# A nanobody against a SPOR domain-containing protein

The target is a SPOR domain-containing protein, or possibly one domain of it, and the binder is a nanobody of 120 residues.

Target sequence: MTKYILVLYMCSMLSNNCPSSHYPGYQFETHTSCVEYGYRLAYGTFKNLEEMEEFEQEYIENSKIVVKFECKEINVPKPIVPPAKPKTNA

Starting nanobody: QVQLQESGGGLVQAGGSLRLSCAASGRTKNILDMAWFRQTPGKEREFVAAILDEDGFTLYADSVKGRLTISRGNAKNTVSLQMNVLKPDDTAVYYCAANRLTGFGIPEYWGQGTQVTVSS

Predicted starting complex, target first:
Amino acid sequence: MTKYILVLYMCSMLSNNCPSSHYPGYQFETHTSCVEYGYRLAYGTFKNLEEMEEFEQEYIENSKIVVKFECKEINVPKPIVPPAKPKTNA
Amino acid sequence: QVQLQESGGGLVQAGGSLRLSCAASGRTKNILDMAWFRQTPGKEREFVAAILDEDGFTLYADSVKGRLTISRGNAKNTVSLQMNVLKPDDTAVYYCAANRLTGFGIPEYWGQGTQVTVSS
Repeated sequence: MTKYILVLYMCSMLSNNCPSSHYPGYQFETHTSCVEYGYRLAYGTFKNLEEMEEFEQEYIENSKIVVKFECKEINVPKPIVPPAKPKTNA
Repeated sequence: QVQLQESGGGLVQAGGSLRLSCAASGRTKNILDMAWFRQTPGKEREFVAAILDEDGFTLYADSVKGRLTISRGNAKNTVSLQMNVLKPDDTAVYYCAANRLTGFGIPEYWGQGTQVTVSS
């Protein structure tokens, strides 16, 4: 079954590099729904970056930080065994 | 450092309604969104609904659209799942989840789950 996952990237347009990514774990039935959620999540993530103590405003501006996303097509397997509760909260 | 507590699960007759709640506590600053997932025996955990912190935008799995509604709760850092016209297929453990932005990434946090059982 075809589904889509959202991958979020924090990038520097100064270096043209995206050293970190995040996969929120949602699976989307359509590409369009993934894209719509992706734009909104990327915007909200960037706004939260501006508020974080760990990221100086000067660094964000000078490194030209931007949050990007992509929606990737996946084939979802049909497992019989249910997954256990997540063992990590990291 | 985020704790999520679900409440509101239980036994309900088919066609009935139930309202789940999830409260986040601890380090709740910079939560990006909150979501509900569910899991039935023999199946993988299934996405149900999500709500974005920034603007309240909601996302639903096609299988629940029109019957289940995610919304902000009355208290800060609380979300609700209103479940209407329940079917036996909705029987599952319902989990609350949150994604939080930190200086080390975007960890996700999970509640312990609350059982919903729909009898025919």

The site spans a helical face bearing target Y37, R40, L41 and N48, a loop carrying Y26, and strands that include M10 and H22. Both chains are numbered sequentially, without an antibody numbering scheme. All structures and outcomes here are computed, and none is measured. Each step makes replacements in the working design, the best nanobody so far.

## P to D at position 107

The predicted effect of P to D at position 107 is favorable. Neither side chain in this CDR3 position holds a steady contact, but nearby binder F104 gains a backbone hydrogen bond to target S20 and packing against F55 and Y59. Removing the rigid proline may let the loop settle differently. D107 enters the working design.

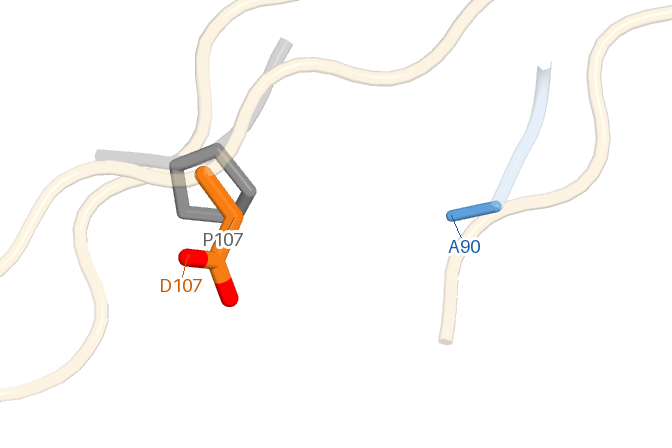
P to D at position 107 near target A90, with the old side chain gray, the new one orange and target residues blue. Here and below, any dashes link polar atoms that lie close in one sampled model; the discussion ignores those that don't recur across predictions.

## I to H at position 106

Relative to the working design, I to H at position 106 seems to disfavor complex formation in the model. Isoleucine rests against target M10 and H22, whereas histidine keeps only H22. A polar ring probably suits the methionine less well, and I106 stays.

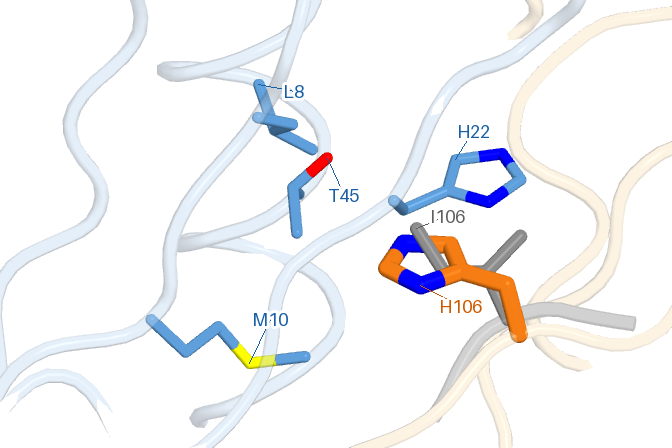
I to H at position 106, with target L8, M10, H22 and T45.

## D to T at position 33, D to P at 55, F to M at 104

Together, D to T at position 33, D to P at 55 and F to M at 104 are a large predicted loss for binding. The model cannot place this variant reliably. Binder D33 had hydrogen-bonded to target Y26 and Y37, D55 had paired with R40, and F104 had lain among hydrophobic residues including M10, L49 and F55. Blame cannot be apportioned, and all three replacements are dropped.

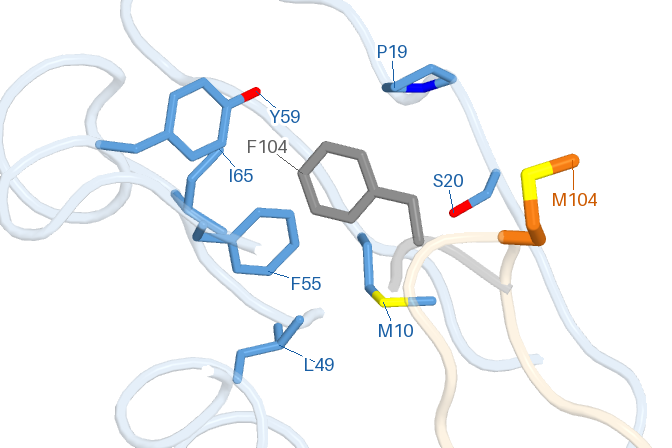
F to M at position 104, laid onto the earlier pose, with target M10, L49, F55 and their neighbors.

## E to A at position 108

Were the binder to take on E to A at position 108, the expected result would be essentially no change in binding. Glutamate lies against target H22 and alanine makes no lasting contact, so that interaction appears dispensable. E108 remains.

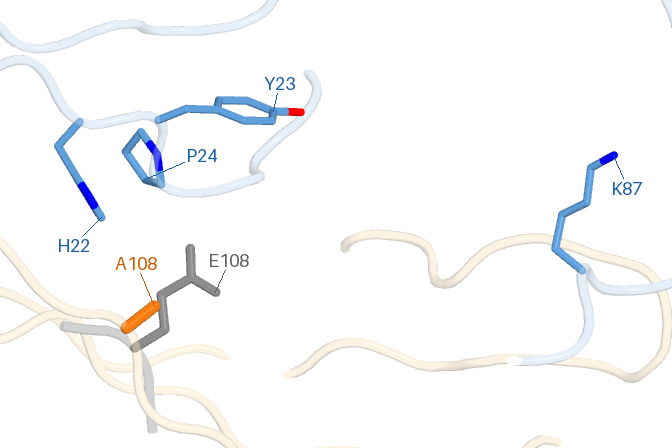
E to A at position 108, with target H22, Y23, P24 and K87.

## N to Y at position 30, D to I at 33, G to F at 103

With N to Y at position 30, D to I at 33 and G to F at 103, the modelled complex weakens. Binder Y30 spreads over target N48, E51 and M52, and F103 reaches E54 and F55. However, I33 cannot form the aspartate's hydrogen bonds to target Y26 and Y37, and binder F104 loses F55 and Y59. Either loss could outweigh the added packing, and the set is discarded.

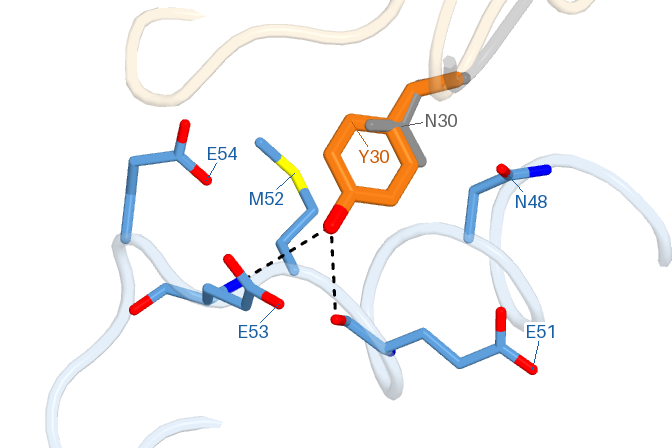
N to Y at position 30, with target N48 and E51 through E54.

## I to K at position 106

The prediction for I to K at position 106 is strongly unfavorable. Lysine fails to hold target M10 or H22, the pose shifts, and binder N30, L32 and L101 all lose target N48. The likely cause is the cost of burying a charge against a largely nonpolar surface. I106 is kept.

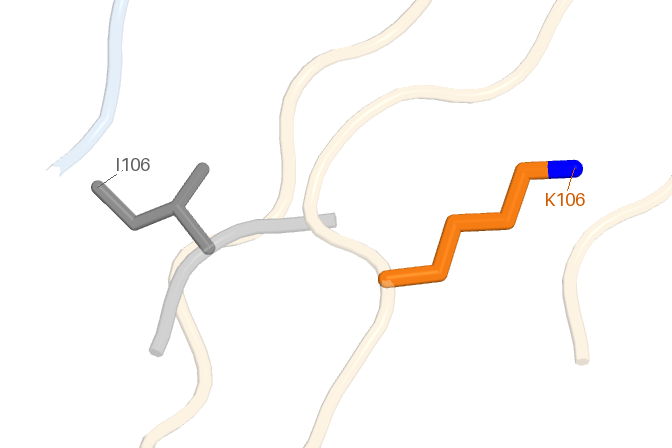
I to K at position 106, with the old binder laid onto the new pose and no target residue close enough to draw.

## N to P at position 30, D to T at 55, L to V at 101

The combination of N to P at position 30, D to T at 55 and L to V at 101 seems to strongly disfavor the computed complex. Proline gives up the hydrogen bond to target N48, threonine loses the salt bridge to R40, and the shorter valine no longer reaches M10, N48 or L49. Each is a plausible contributor, and none is adopted.

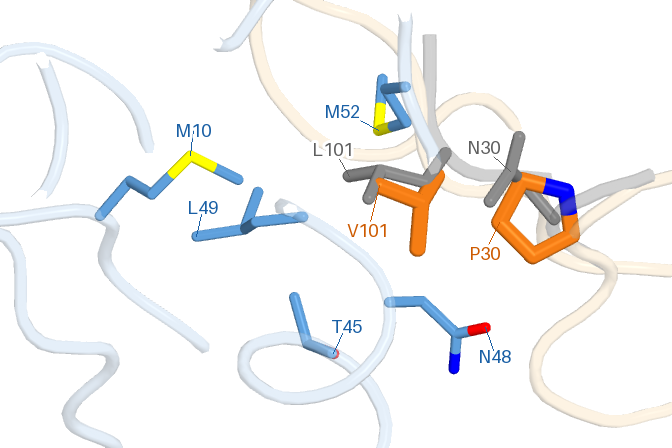
L to V at position 101 and N to P at 30, with target M10, T45, N48, L49 and M52.

## N to F at position 30

N to F at position 30 is a predicted gain for binding. This CDR1 residue trades its hydrogen bond to target N48 for packing across N48, E51 and M52. An exposed hydrogen bond competes with water, so covering this surface with a ring may be worth more. Tyrosine made similar contacts earlier, but its companions obscured its effect. F30 joins the working design.

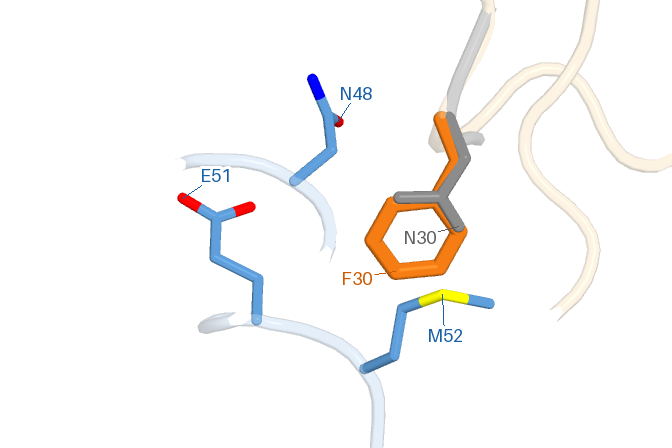
N to F at position 30, with target N48, E51 and M52.

## L to I at position 52, E to S at 54, G to R at 105

Taking on L to I at position 52, E to S at 54 and G to R at 105 yields a predicted improvement in binding. Isoleucine preserves leucine's contacts with target Y37, R40 and L41, while binder S54 and R105 only graze the target. Elsewhere, binder D33 gains target L41 and binder F104 gains L49, hinting at a closer fit. No single replacement can be credited, and all three are carried forward.

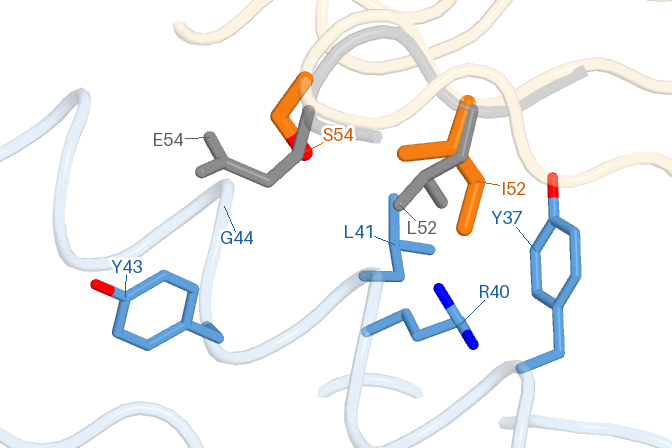
L to I at position 52 and E to S at 54, with target Y37, R40, L41, Y43 and G44.

## S to A at position 54

After S to A at position 54, the modelled complex holds about as before. Serine brushes target R40 and G44, and alanine only G44, so the hydroxyl appears to add little. The working design keeps S54.

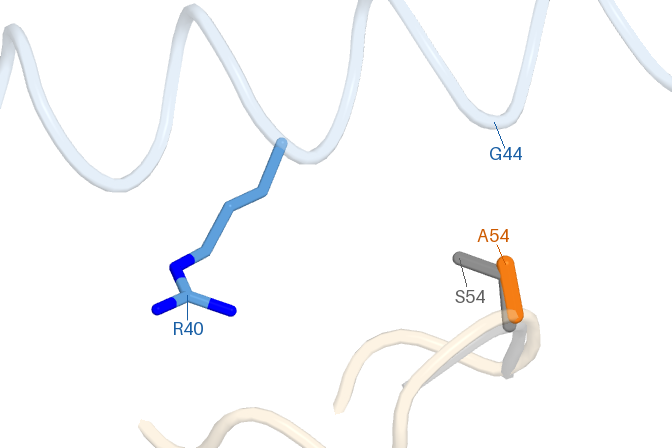
S to A at position 54, with target R40 and G44.

## L to E at position 101

The computed effect of L to E at position 101 is unfavorable. Glutamate hydrogen-bonds to target N48 and still touches L49 and M52, but loses M10. The new bond probably cannot repay the removal of water from a carboxylate in these hydrophobic surroundings. L101 stays.

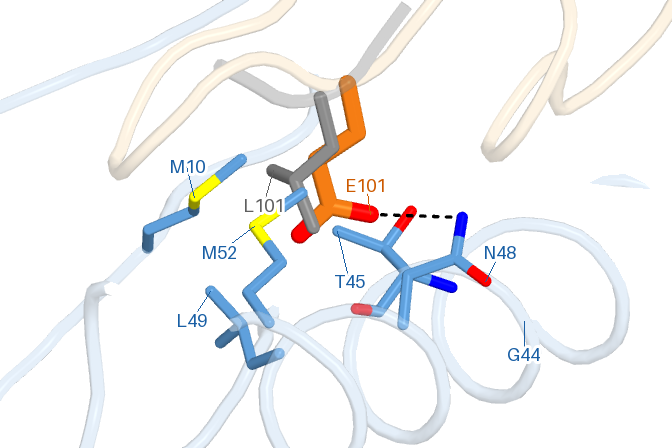
L to E at position 101, with target M10, N48, L49, M52 and their neighbors.

## I to R at position 52

In the model, I to R at position 52 strongly disfavors complex formation. The arginine comes close to target R40, loses Y37 and L41, and the pose shifts. Repulsion between like charges, added to the lost hydrophobic packing, is the probable reason. I52 remains.

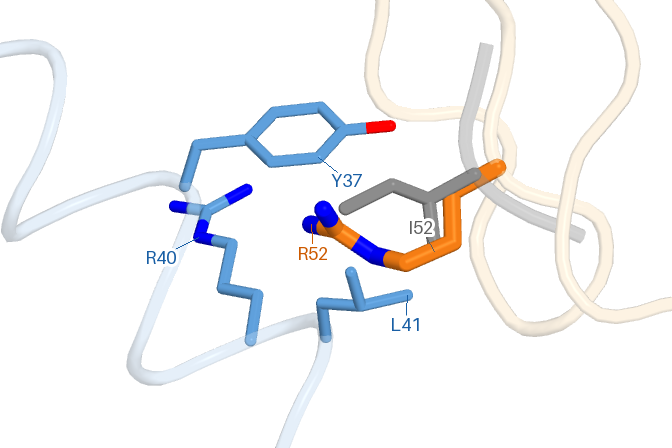
I to R at position 52, with target Y37, R40 and L41.

## I to M at position 106

I to M at position 106 is a predicted loss for binding. Methionine keeps target M10 and H22 and also reaches L8 and T45, so the contacts do not explain the result. Ordering a long, flexible side chain may cost more than the extra reach returns. I106 is retained.

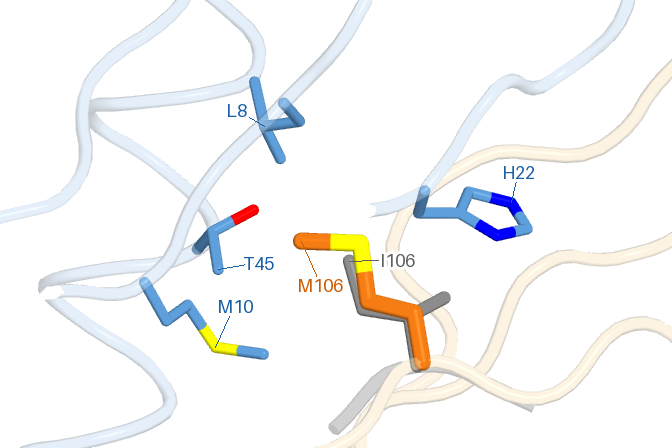
I to M at position 106, with target L8, M10, H22 and T45.

## I to E at position 52

Were the binder to adopt I to E at position 52, a loss of binding would be expected. Glutamate still lies against target Y37, R40 and L41, but forms no salt bridge with the arginine. Since both charges fare worse than isoleucine, this position appears to need a nonpolar group. I52 stays.

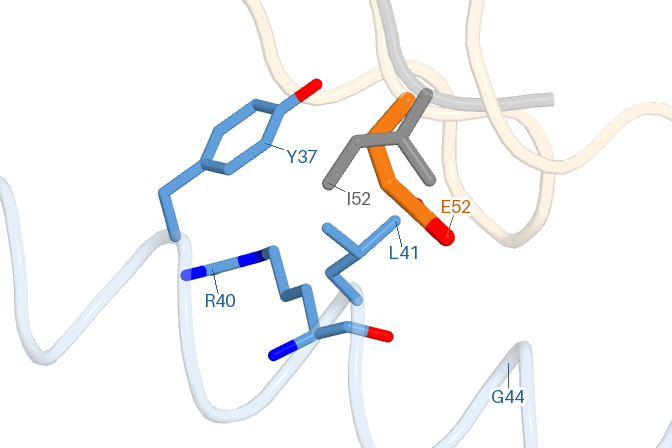
I to E at position 52, with target Y37, R40, L41 and G44.

## I to V at position 106

With I to V at position 106, the predicted complex stays much as it was. Valine preserves the contacts with target M10 and H22. Its success relative to histidine, lysine and methionine suggests a preference for compact, branched hydrocarbon side chains. The working design retains I106.

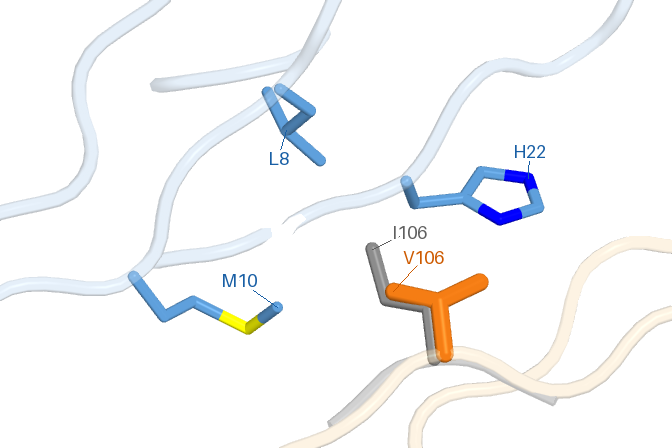
I to V at position 106, with target L8, M10 and H22.

## A to V at position 35

The prediction for A to V at position 35 is unfavorable. Valine still touches target Y26, but binder D33 loses its packing on that ring and binder N99 its hydrogen bond to it. The added bulk probably nudges the tyrosine away from its partners. A35 is kept.

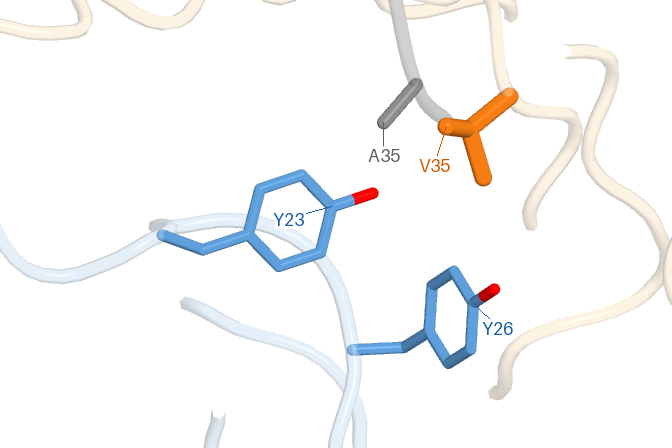
A to V at position 35, with target Y23 and Y26.

## I to F at position 52

I to F at position 52 seems to strongly disfavor the modelled complex. Phenylalanine meets target Y37, R40 and L41 just as isoleucine does, yet binder D33 and A35 both lose their packing on target Y26. The ring may be too large, propping the neighboring surfaces apart. I52 stays.

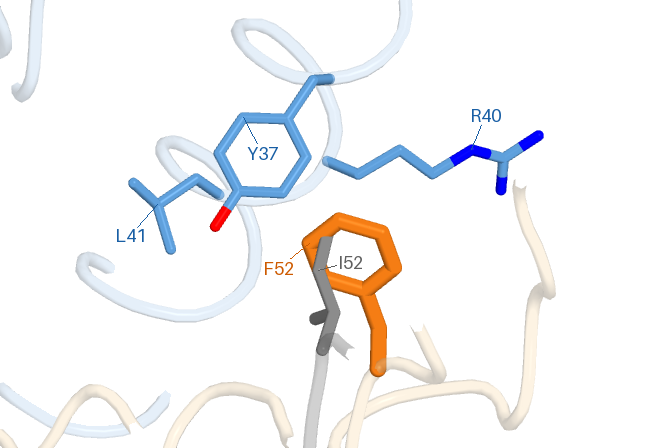
I to F at position 52, with target Y37, R40 and L41.

## The resulting design

The best design overall carries F30, I52, S54, R105 and D107. Its interface is modelled with confidence, and it is predicted to bind far better than the starting nanobody.

Final sequence: QVQLQESGGGLVQAGGSLRLSCAASGRTKFILDMAWFRQTPGKEREFVAAIIDSDGFTLYADSVKGRLTISRGNAKNTVSLQMNVLKPDDTAVYYCAANRLTGFRIDEYWGQGTQVTVSS

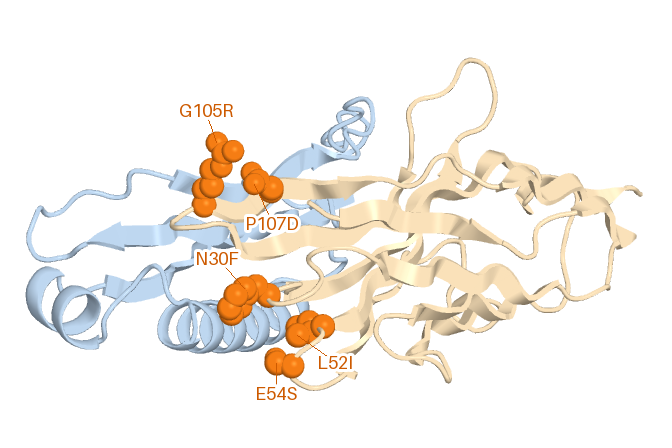
The final complex, with the target pale blue, the binder pale orange and side chains that differ from the start as orange spheres.

## What the target wants from a binder

The predictions favor closely fitted hydrophobic side chains: phenylalanine at binder position 30 over target N48, E51 and M52, a branched aliphatic residue at 52 against Y37 and L41, leucine at 101 beside L49, and isoleucine or valine at 106 against M10 and H22. Position 35 should stay small to leave room for target Y26. Aspartate is preferred to proline at 107, apparently through an indirect effect on the loop.

Binder D33, with its hydrogen bonds to target Y26 and Y37, D55, with its salt bridge to R40, and F104, in its hydrophobic pocket, also look worth keeping, although none was replaced alone. Positions 54 and 108 tolerate alanine. The model argues against charge at 52, 101 and 106, extra bulk at 35 and 52, and histidine or methionine at 106.